The surface covered by this antibody Fv lies on a bacterial DsrE family protein, where helices meet a strand and its adjoining loops. It offers several glutamates, a lysine, aromatic side chains and accessible backbone.

Target: MNKLVILWTDRDKVSAENMIFMYGLNSKLKGWWDEVTLIIWGASTELTANDETIQKSVKKMIDNGVHIKACKACAENLNAVEKLESIGVEVFYIGQTLTEYLKDKDVTVLTF

Starting Fv: VH: DVQLQESGPSLVKPSQTLSLTCSVTGDSSTFSYWSWIRKFPGNRLEYMGYVFLSGSTYYNPSLKSRISITRDTSKNQYYLDLNSVTTEDTATYYCANDQLKYWGQGTLVTVSA VL: DIVLTQSPATLSVTPGNSVSLSCRASQSVLNALHWYQQKSHESPRLLIKAANKLLSGIPSRFSGSGSGTDFTLSINSVETEDFGMYFCQQEFDRPPTFGGGTKLEIK

Backbone model:
């Protein structure tokens, strides 16, 4: 089972819209990966919580089967938990899960 | 106000599948996910798993090969299936929402021959 | 899995006195530790979130403290309605886990 995890930490909206979301969504829709997961952690948390265009894109990806997760500790520091959950993002203390992905030979992790 | 209510059989035979329904009434529009928790005889609580509105799930690894949690958002219902039950699965089963803040009343399921 | 050890298992108290209930985690859970009350024939009721945040509608005689591995639920001037089971629960690691509970009963 070939799984892609995109660890998205940067606040650059251009890269988010024109690479991260574009590849994440299309690679899932085209069946290039069995699972695609996007992890929102760091400055991307603030961008997602405060930008409606980004929120709409995140909702679209969720609706099309991309798993979108976020670090709860980071979201708490930024008062973003409720906003992220309201758009469908799974928010939890994700450190153990990221570590499992990084050690799993069947998972490819890209970091932005 | 929101209310959660578990329903399903109170008696299940070993090796069968335990199937429960959580029905939610009232305003649940602010809730993002729904959990199943069980309480064994002797007051031990075990978190079983959740289902997110998107359909994403998490299952306790101790149950992962046996558990399925699904939803029908049009009916505002959330379902637990636990396969291949044994007498050790005898417990009171609760559904709960958003960070385990609102709970149903619980339903006792006895697994017995 | 993170093990939560609650002590004492049973605590007998005369109404009007104050009590403290202990919860110890097998590893740090930061402040991701919650407290529940469960009275006979009722579902669990969330009292305190994130170690020390009292939920709306919970009497101010309840308070929580601690972080990391050691946590305390305090009840100042216990009332007769407070008797029942108290559980701690951590959500720092998945699966979330619960302590074994402390029974608060009339002395």

Binder residues carry H: for the heavy chain or L: for the light chain, and target residues have no prefix. Numbering runs sequentially along each chain and follows no antibody scheme. All structures and effects on binding are computed, and none has been checked by experiment.

In the starting model, H:S32 meets E85, H:F52 lies across G88, V89 and E90, and both H:Y50 and L:R94 bond to E90. Around Y93 gather L:A32, L:E91 and L:F92. Each design is made from, and compared with, the best so far, called the parent.

The first design, L:F92M, replaces a ring in the third light-chain loop that rests against Y93. Predicted binding is unchanged, and the parent stays. Methionine also contacts Y93, and neighboring L:D93 settles against Q96, so a flexible nonpolar chain seems able to stand in for the ring.

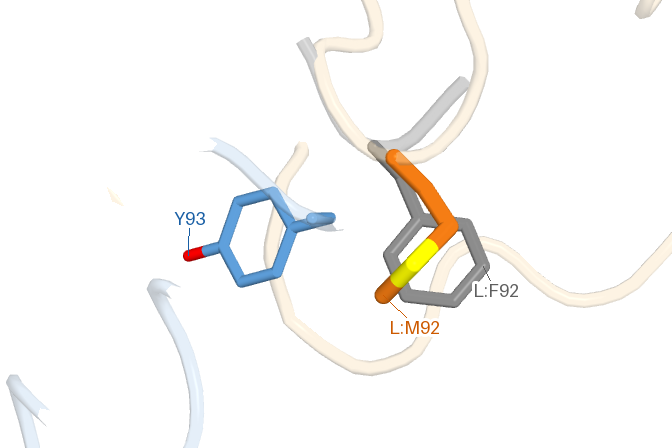
L:F92M beside Y93, with the old side chain in gray, the new one in orange and the target in blue. Each close-up shows one of several predicted models, with close polar atoms joined by dashes; a bond that most other predictions lack is treated as absent in the text.

In the same loop, L:R94I replaces an arginine that forms a salt bridge with E90 and lies against the target's F92, but also sits near the like-charged K69. The result is a far poorer predicted binder. No reliable pose emerges. Isoleucine cannot pair with E90, a loss that probably outweighs any relief from repulsion.

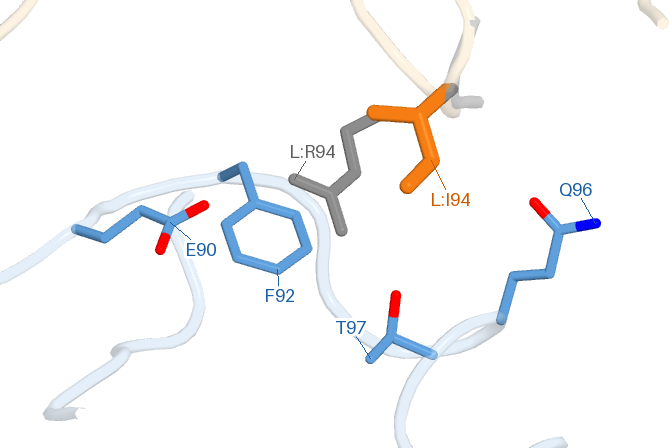
L:R94I overlaid on the parent's pose, with target residues E90, F92, Q96 and T97.

H:S32P alters the first heavy-chain loop, where serine touches E85 and hydrogen-bonds to its backbone. Predicted affinity is lower. The Fv cannot be placed with confidence, though proline's lack of a hydrogen-bond donor and its constraint on the loop are plausible causes.

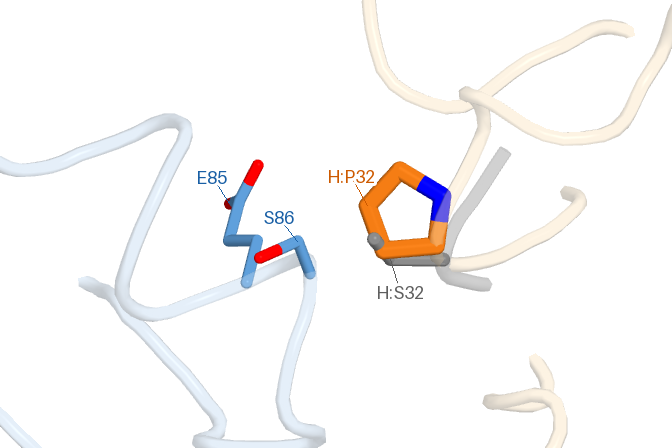
H:S32P with E85 and S86.

L:D93T exchanges an aspartate that only grazes Q96 for threonine. The substitution is predicted to be tolerated, without gain, and is not kept. Threonine is just as peripheral, which suggests that the charge here matters little.

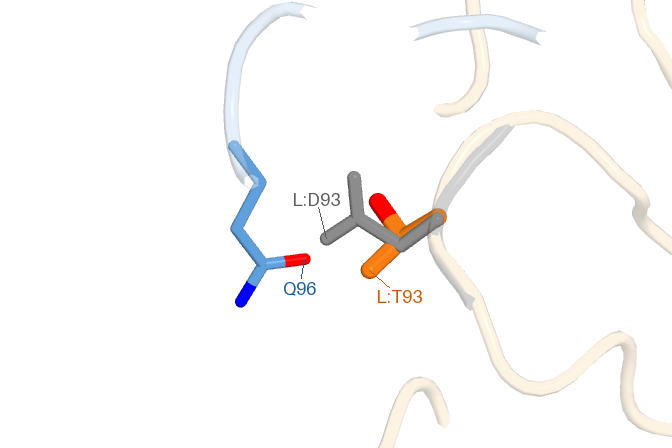
L:D93T beside Q96.

The next design combines L:F92W, enlarging the ring against Y93, with L:R94L, replacing the arginine that meets the target's E90 and F92. Predicted binding is greatly reduced, and the pose is uncertain. The two effects cannot be separated, but the earlier isoleucine result casts suspicion on the loss of arginine.

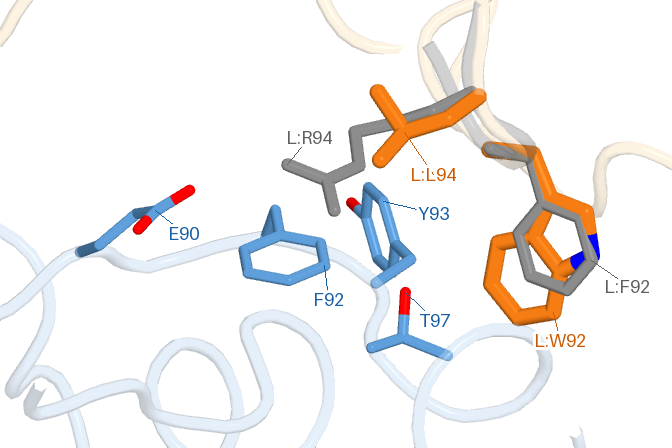
L:F92W and L:R94L overlaid on the parent's pose, with target residues E90, F92, Y93 and T97.

In the third heavy-chain loop, H:Q99Y replaces a glutamine that has no lasting contact with the target. This design is a far better predicted binder and becomes the parent. Tyrosine leans on K72 and hydrogen-bonds to E85. Elsewhere, H:Y33 gains packing and a hydrogen bond with E85, and L:D93 meets Q96. The rigid ring probably spans a gap and presents its hydroxyl to the glutamate, helping nearby residues to seat.

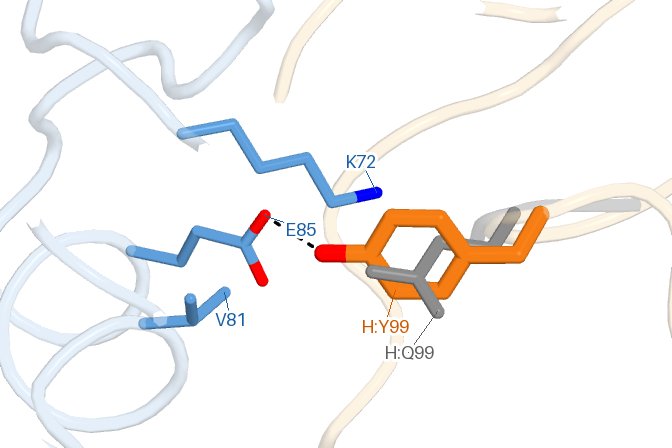
H:Q99Y with K72, V81 and E85.

L:E91K reverses the charge of a glutamate that contacts K72 and Y93 and forms a salt bridge with the lysine. It is predicted to be severely damaging. The model gives no dependable pose, plausibly because attraction to K72 has become repulsion.

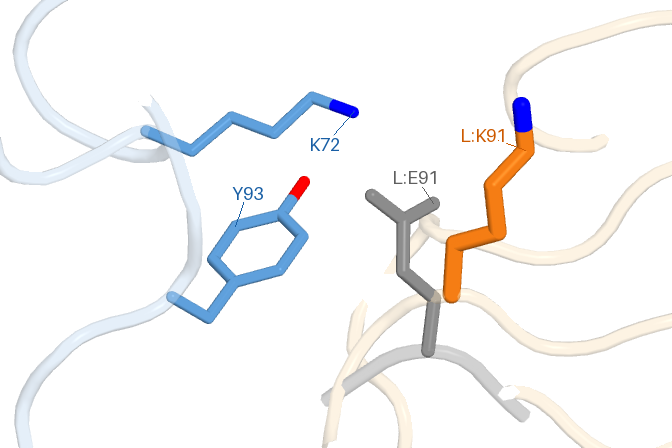
L:E91K with K72 and Y93.

Another design neutralizes that same partner of K72 through L:E91Q, while H:F52W enlarges the ring over G88, V89 and E90. Predicted affinity is much lower, again without a trustworthy pose. The missing charge, the bulk of tryptophan or both could be responsible.

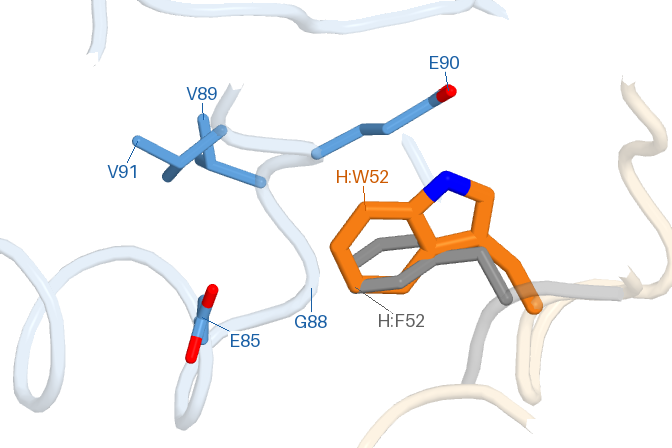
H:F52W overlaid on the parent's pose, with E85 and G88 through V91.

H:F52L and H:S54N both fall in the second heavy-chain loop, replacing that phenylalanine and a serine that just brushes I62 and G88. Together they make a much poorer predicted binder. Asparagine contacts I62 and hydrogen-bonds to the G88 backbone, but leucine retains only E90, and the bond from H:Y33 to E85 disappears. A flat ring may cover this stretch in a way that a branched chain cannot, although neither substitution is tested alone.

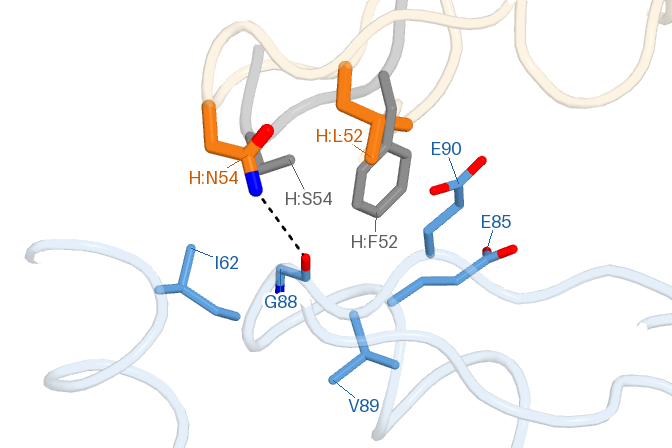
H:F52L and H:S54N with I62, E85 and G88 through E90.

H:F52Y adds a hydroxyl to the ring over G88 through E90, accompanied by H:S32N at the serine touching E85. Predicted binding is reduced. Asparagine keeps the E85 contact, while the new tyrosine trades G88 for E85 and bonds to the V91 backbone. However, H:Y33 loses its hydrogen bonds to E85 and that same backbone, and H:Y99 leaves K72. The added hydroxyl may compete with H:Y33.

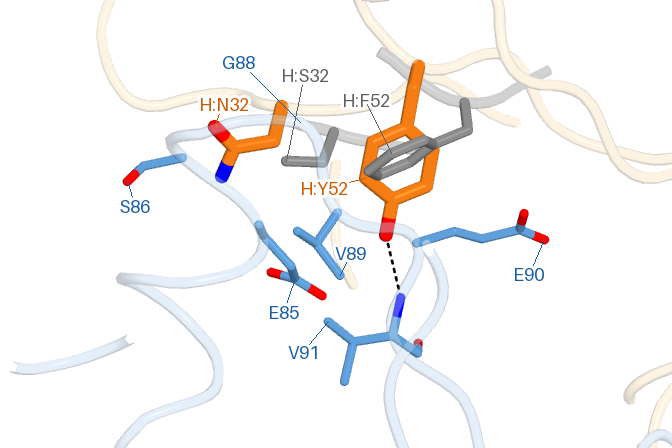
H:F52Y and H:S32N with E85, S86 and G88 through V91.

The same H:F52Y substitution is then paired with H:Y99L, which replaces the tyrosine meeting K72 and E85. Here predicted affinity is far lower. Leucine finds no stable contact. H:Y52 bonds to the backbone of V89 and V91, and H:S32 to that of E85, yet H:Y33 again loses both bonds and L:D93 parts from Q96. The recurring loss at H:Y33 supports the idea of competition, and removing H:Y99 probably adds to the cost.

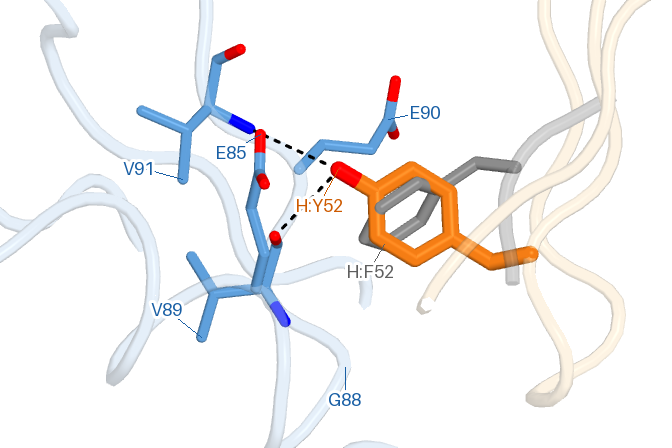
H:F52Y with E85 and G88 through V91.

H:S54T adds a methyl group to the serine skimming I62 and G88, and H:D98K reverses the charge of an aspartate with no persistent target contact in the parent. The pair is predicted to be advantageous, and both join H:Q99Y in the new parent. Threonine rests on G88 and lysine forms a salt bridge with E82, although H:Y99 no longer lies against K72. Positive charge should suit the acidic helix bearing E82 and E85, but either substitution could supply the gain.

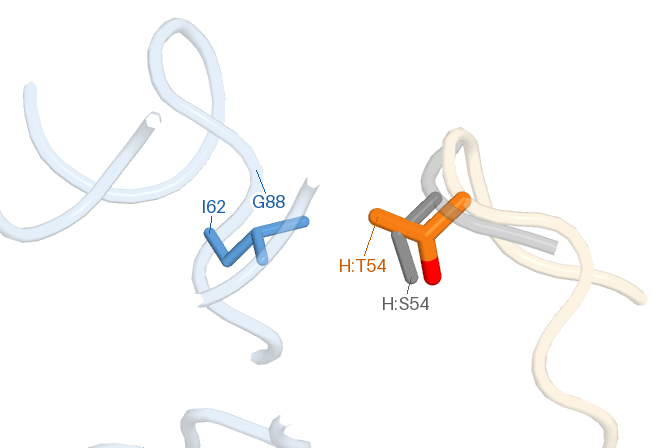
H:S54T with I62 and G88.

L:E91N puts a shorter, neutral side chain in place of the glutamate that pairs with K72 and touches Y93. Predicted binding is sharply reduced. Asparagine hardly reaches either residue. H:K98 also loses its bridge to E82 and H:Y99 its packing on E85, while H:S56 gains a bond to E90. Taken with the lysine and glutamine designs, this suggests a need for an acid long enough to reach K72.

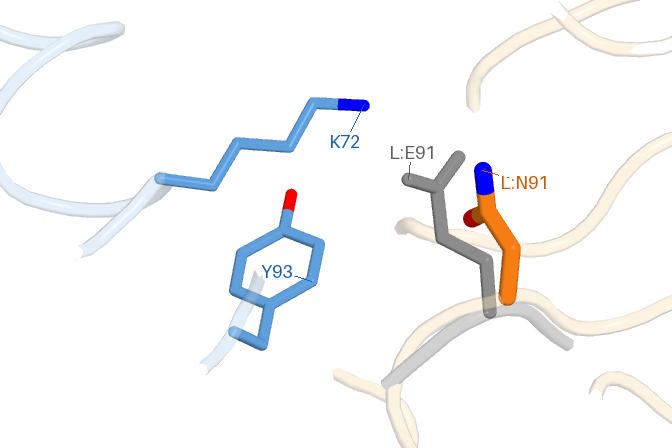
L:E91N with K72 and Y93.

H:S32R introduces a long, positive side chain where serine now hydrogen-bonds to E85. Predicted binding is improved, and this design becomes the parent. Arginine lies along E85 and S86 and forms a salt bridge with E82, which H:K98 gives up. Since one bridge replaces another, the benefit may come from better geometry or broader contact with the helix.

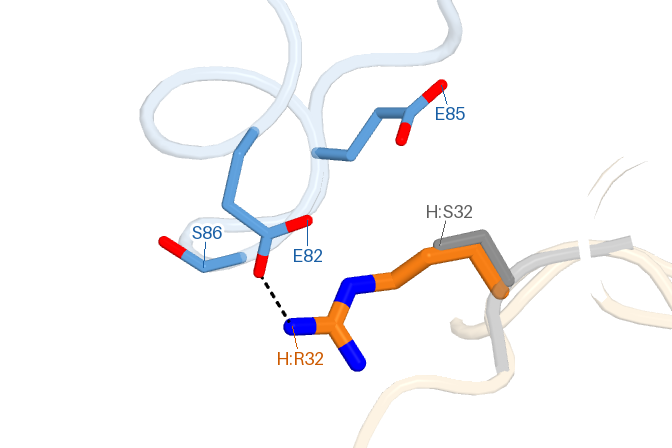
H:S32R with E82, E85 and S86.

On this parent, L:F92W and L:R94L are combined again. The old phenylalanine touches Y93, and the arginine pairs with E90, rests on the target's F92 and bonds through its own backbone to Q96. The design is a poorer predicted binder. This time a pose is available, and all those contacts survive except the salt bridge. H:S56 gains a bond to E90, and L:D93 loses contact with Q96. The missing charge pair is again the likeliest cause, though tryptophan may contribute.

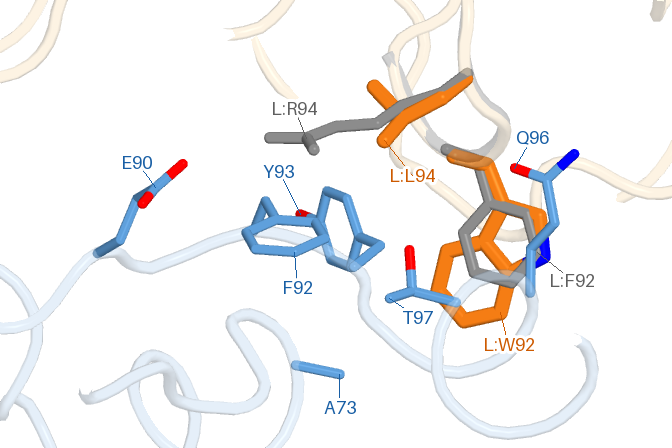
L:F92W and L:R94L with target residues E90, F92, Y93 and Q96.

H:Y33E replaces the tyrosine that lies against E85 and hydrogen-bonds to both it and the V91 backbone. The substitution is predicted to be damaging. Glutamate loses these contacts and brings a negative charge close to E85, which probably repels it. L:R94 also loses its bridge to E90, while H:S56 gains a bond there.

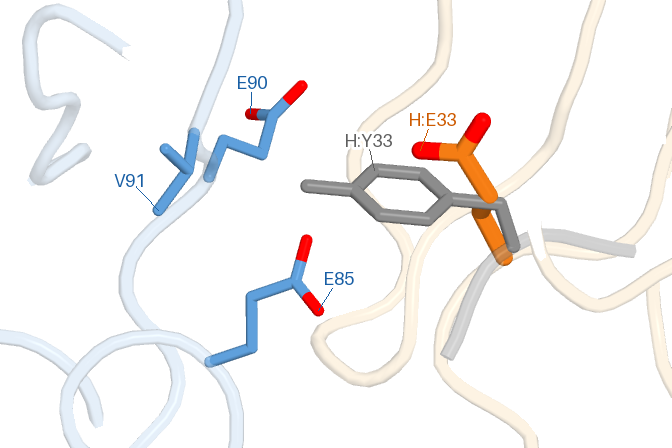
H:Y33E with E85, E90 and V91.

The best design overall carries H:S32R, H:S54T, H:D98K and H:Q99Y, with the light chain unaltered. It is a far better predicted binder than the starting Fv, and its interface is modeled with confidence.

Final Fv: VH: DVQLQESGPSLVKPSQTLSLTCSVTGDSSTFRYWSWIRKFPGNRLEYMGYVFLTGSTYYNPSLKSRISITRDTSKNQYYLDLNSVTTEDTATYYCANKYLKYWGQGTLVTVSA VL: DIVLTQSPATLSVTPGNSVSLSCRASQSVLNALHWYQQKSHESPRLLIKAANKLLSGIPSRFSGSGSGTDFTLSINSVETEDFGMYFCQQEFDRPPTFGGGTKLEIK

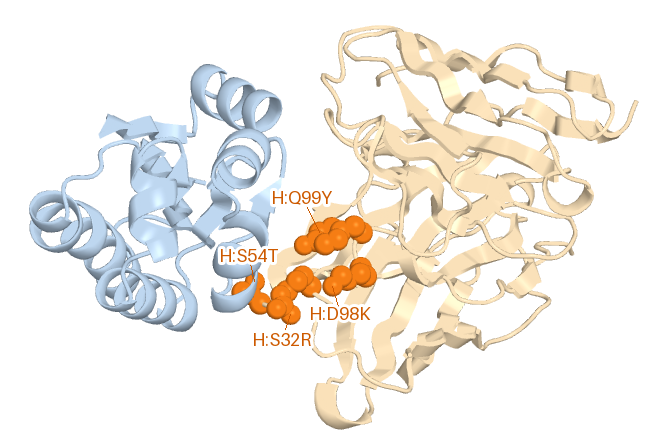
The final complex, with the target in pale blue, the binder in pale orange and side chains that differ from the start as orange spheres.

The predictions favor a binder that meets the acidic helix with hydrogen-bond donors and positive charge: tyrosines at H:33 and H:99 for E85, and arginine at H:32 for E82. Lysine at H:98 and threonine at H:54 are supported only as a pair. Over G88 through E90, they favor phenylalanine at H:52, with H:Y50 bonding to E90 alongside, although alternatives at H:52 appear only with other substitutions. In the light chain they favor glutamate at L:91 for K72 and arginine at L:94 for E90, while L:92 accepts methionine against Y93 and L:93 accepts threonine. They weigh against removing either light-chain salt bridge, placing proline at H:32 or an acid at H:33, and adding hydrogen bonds at the expense of those made by H:Y33.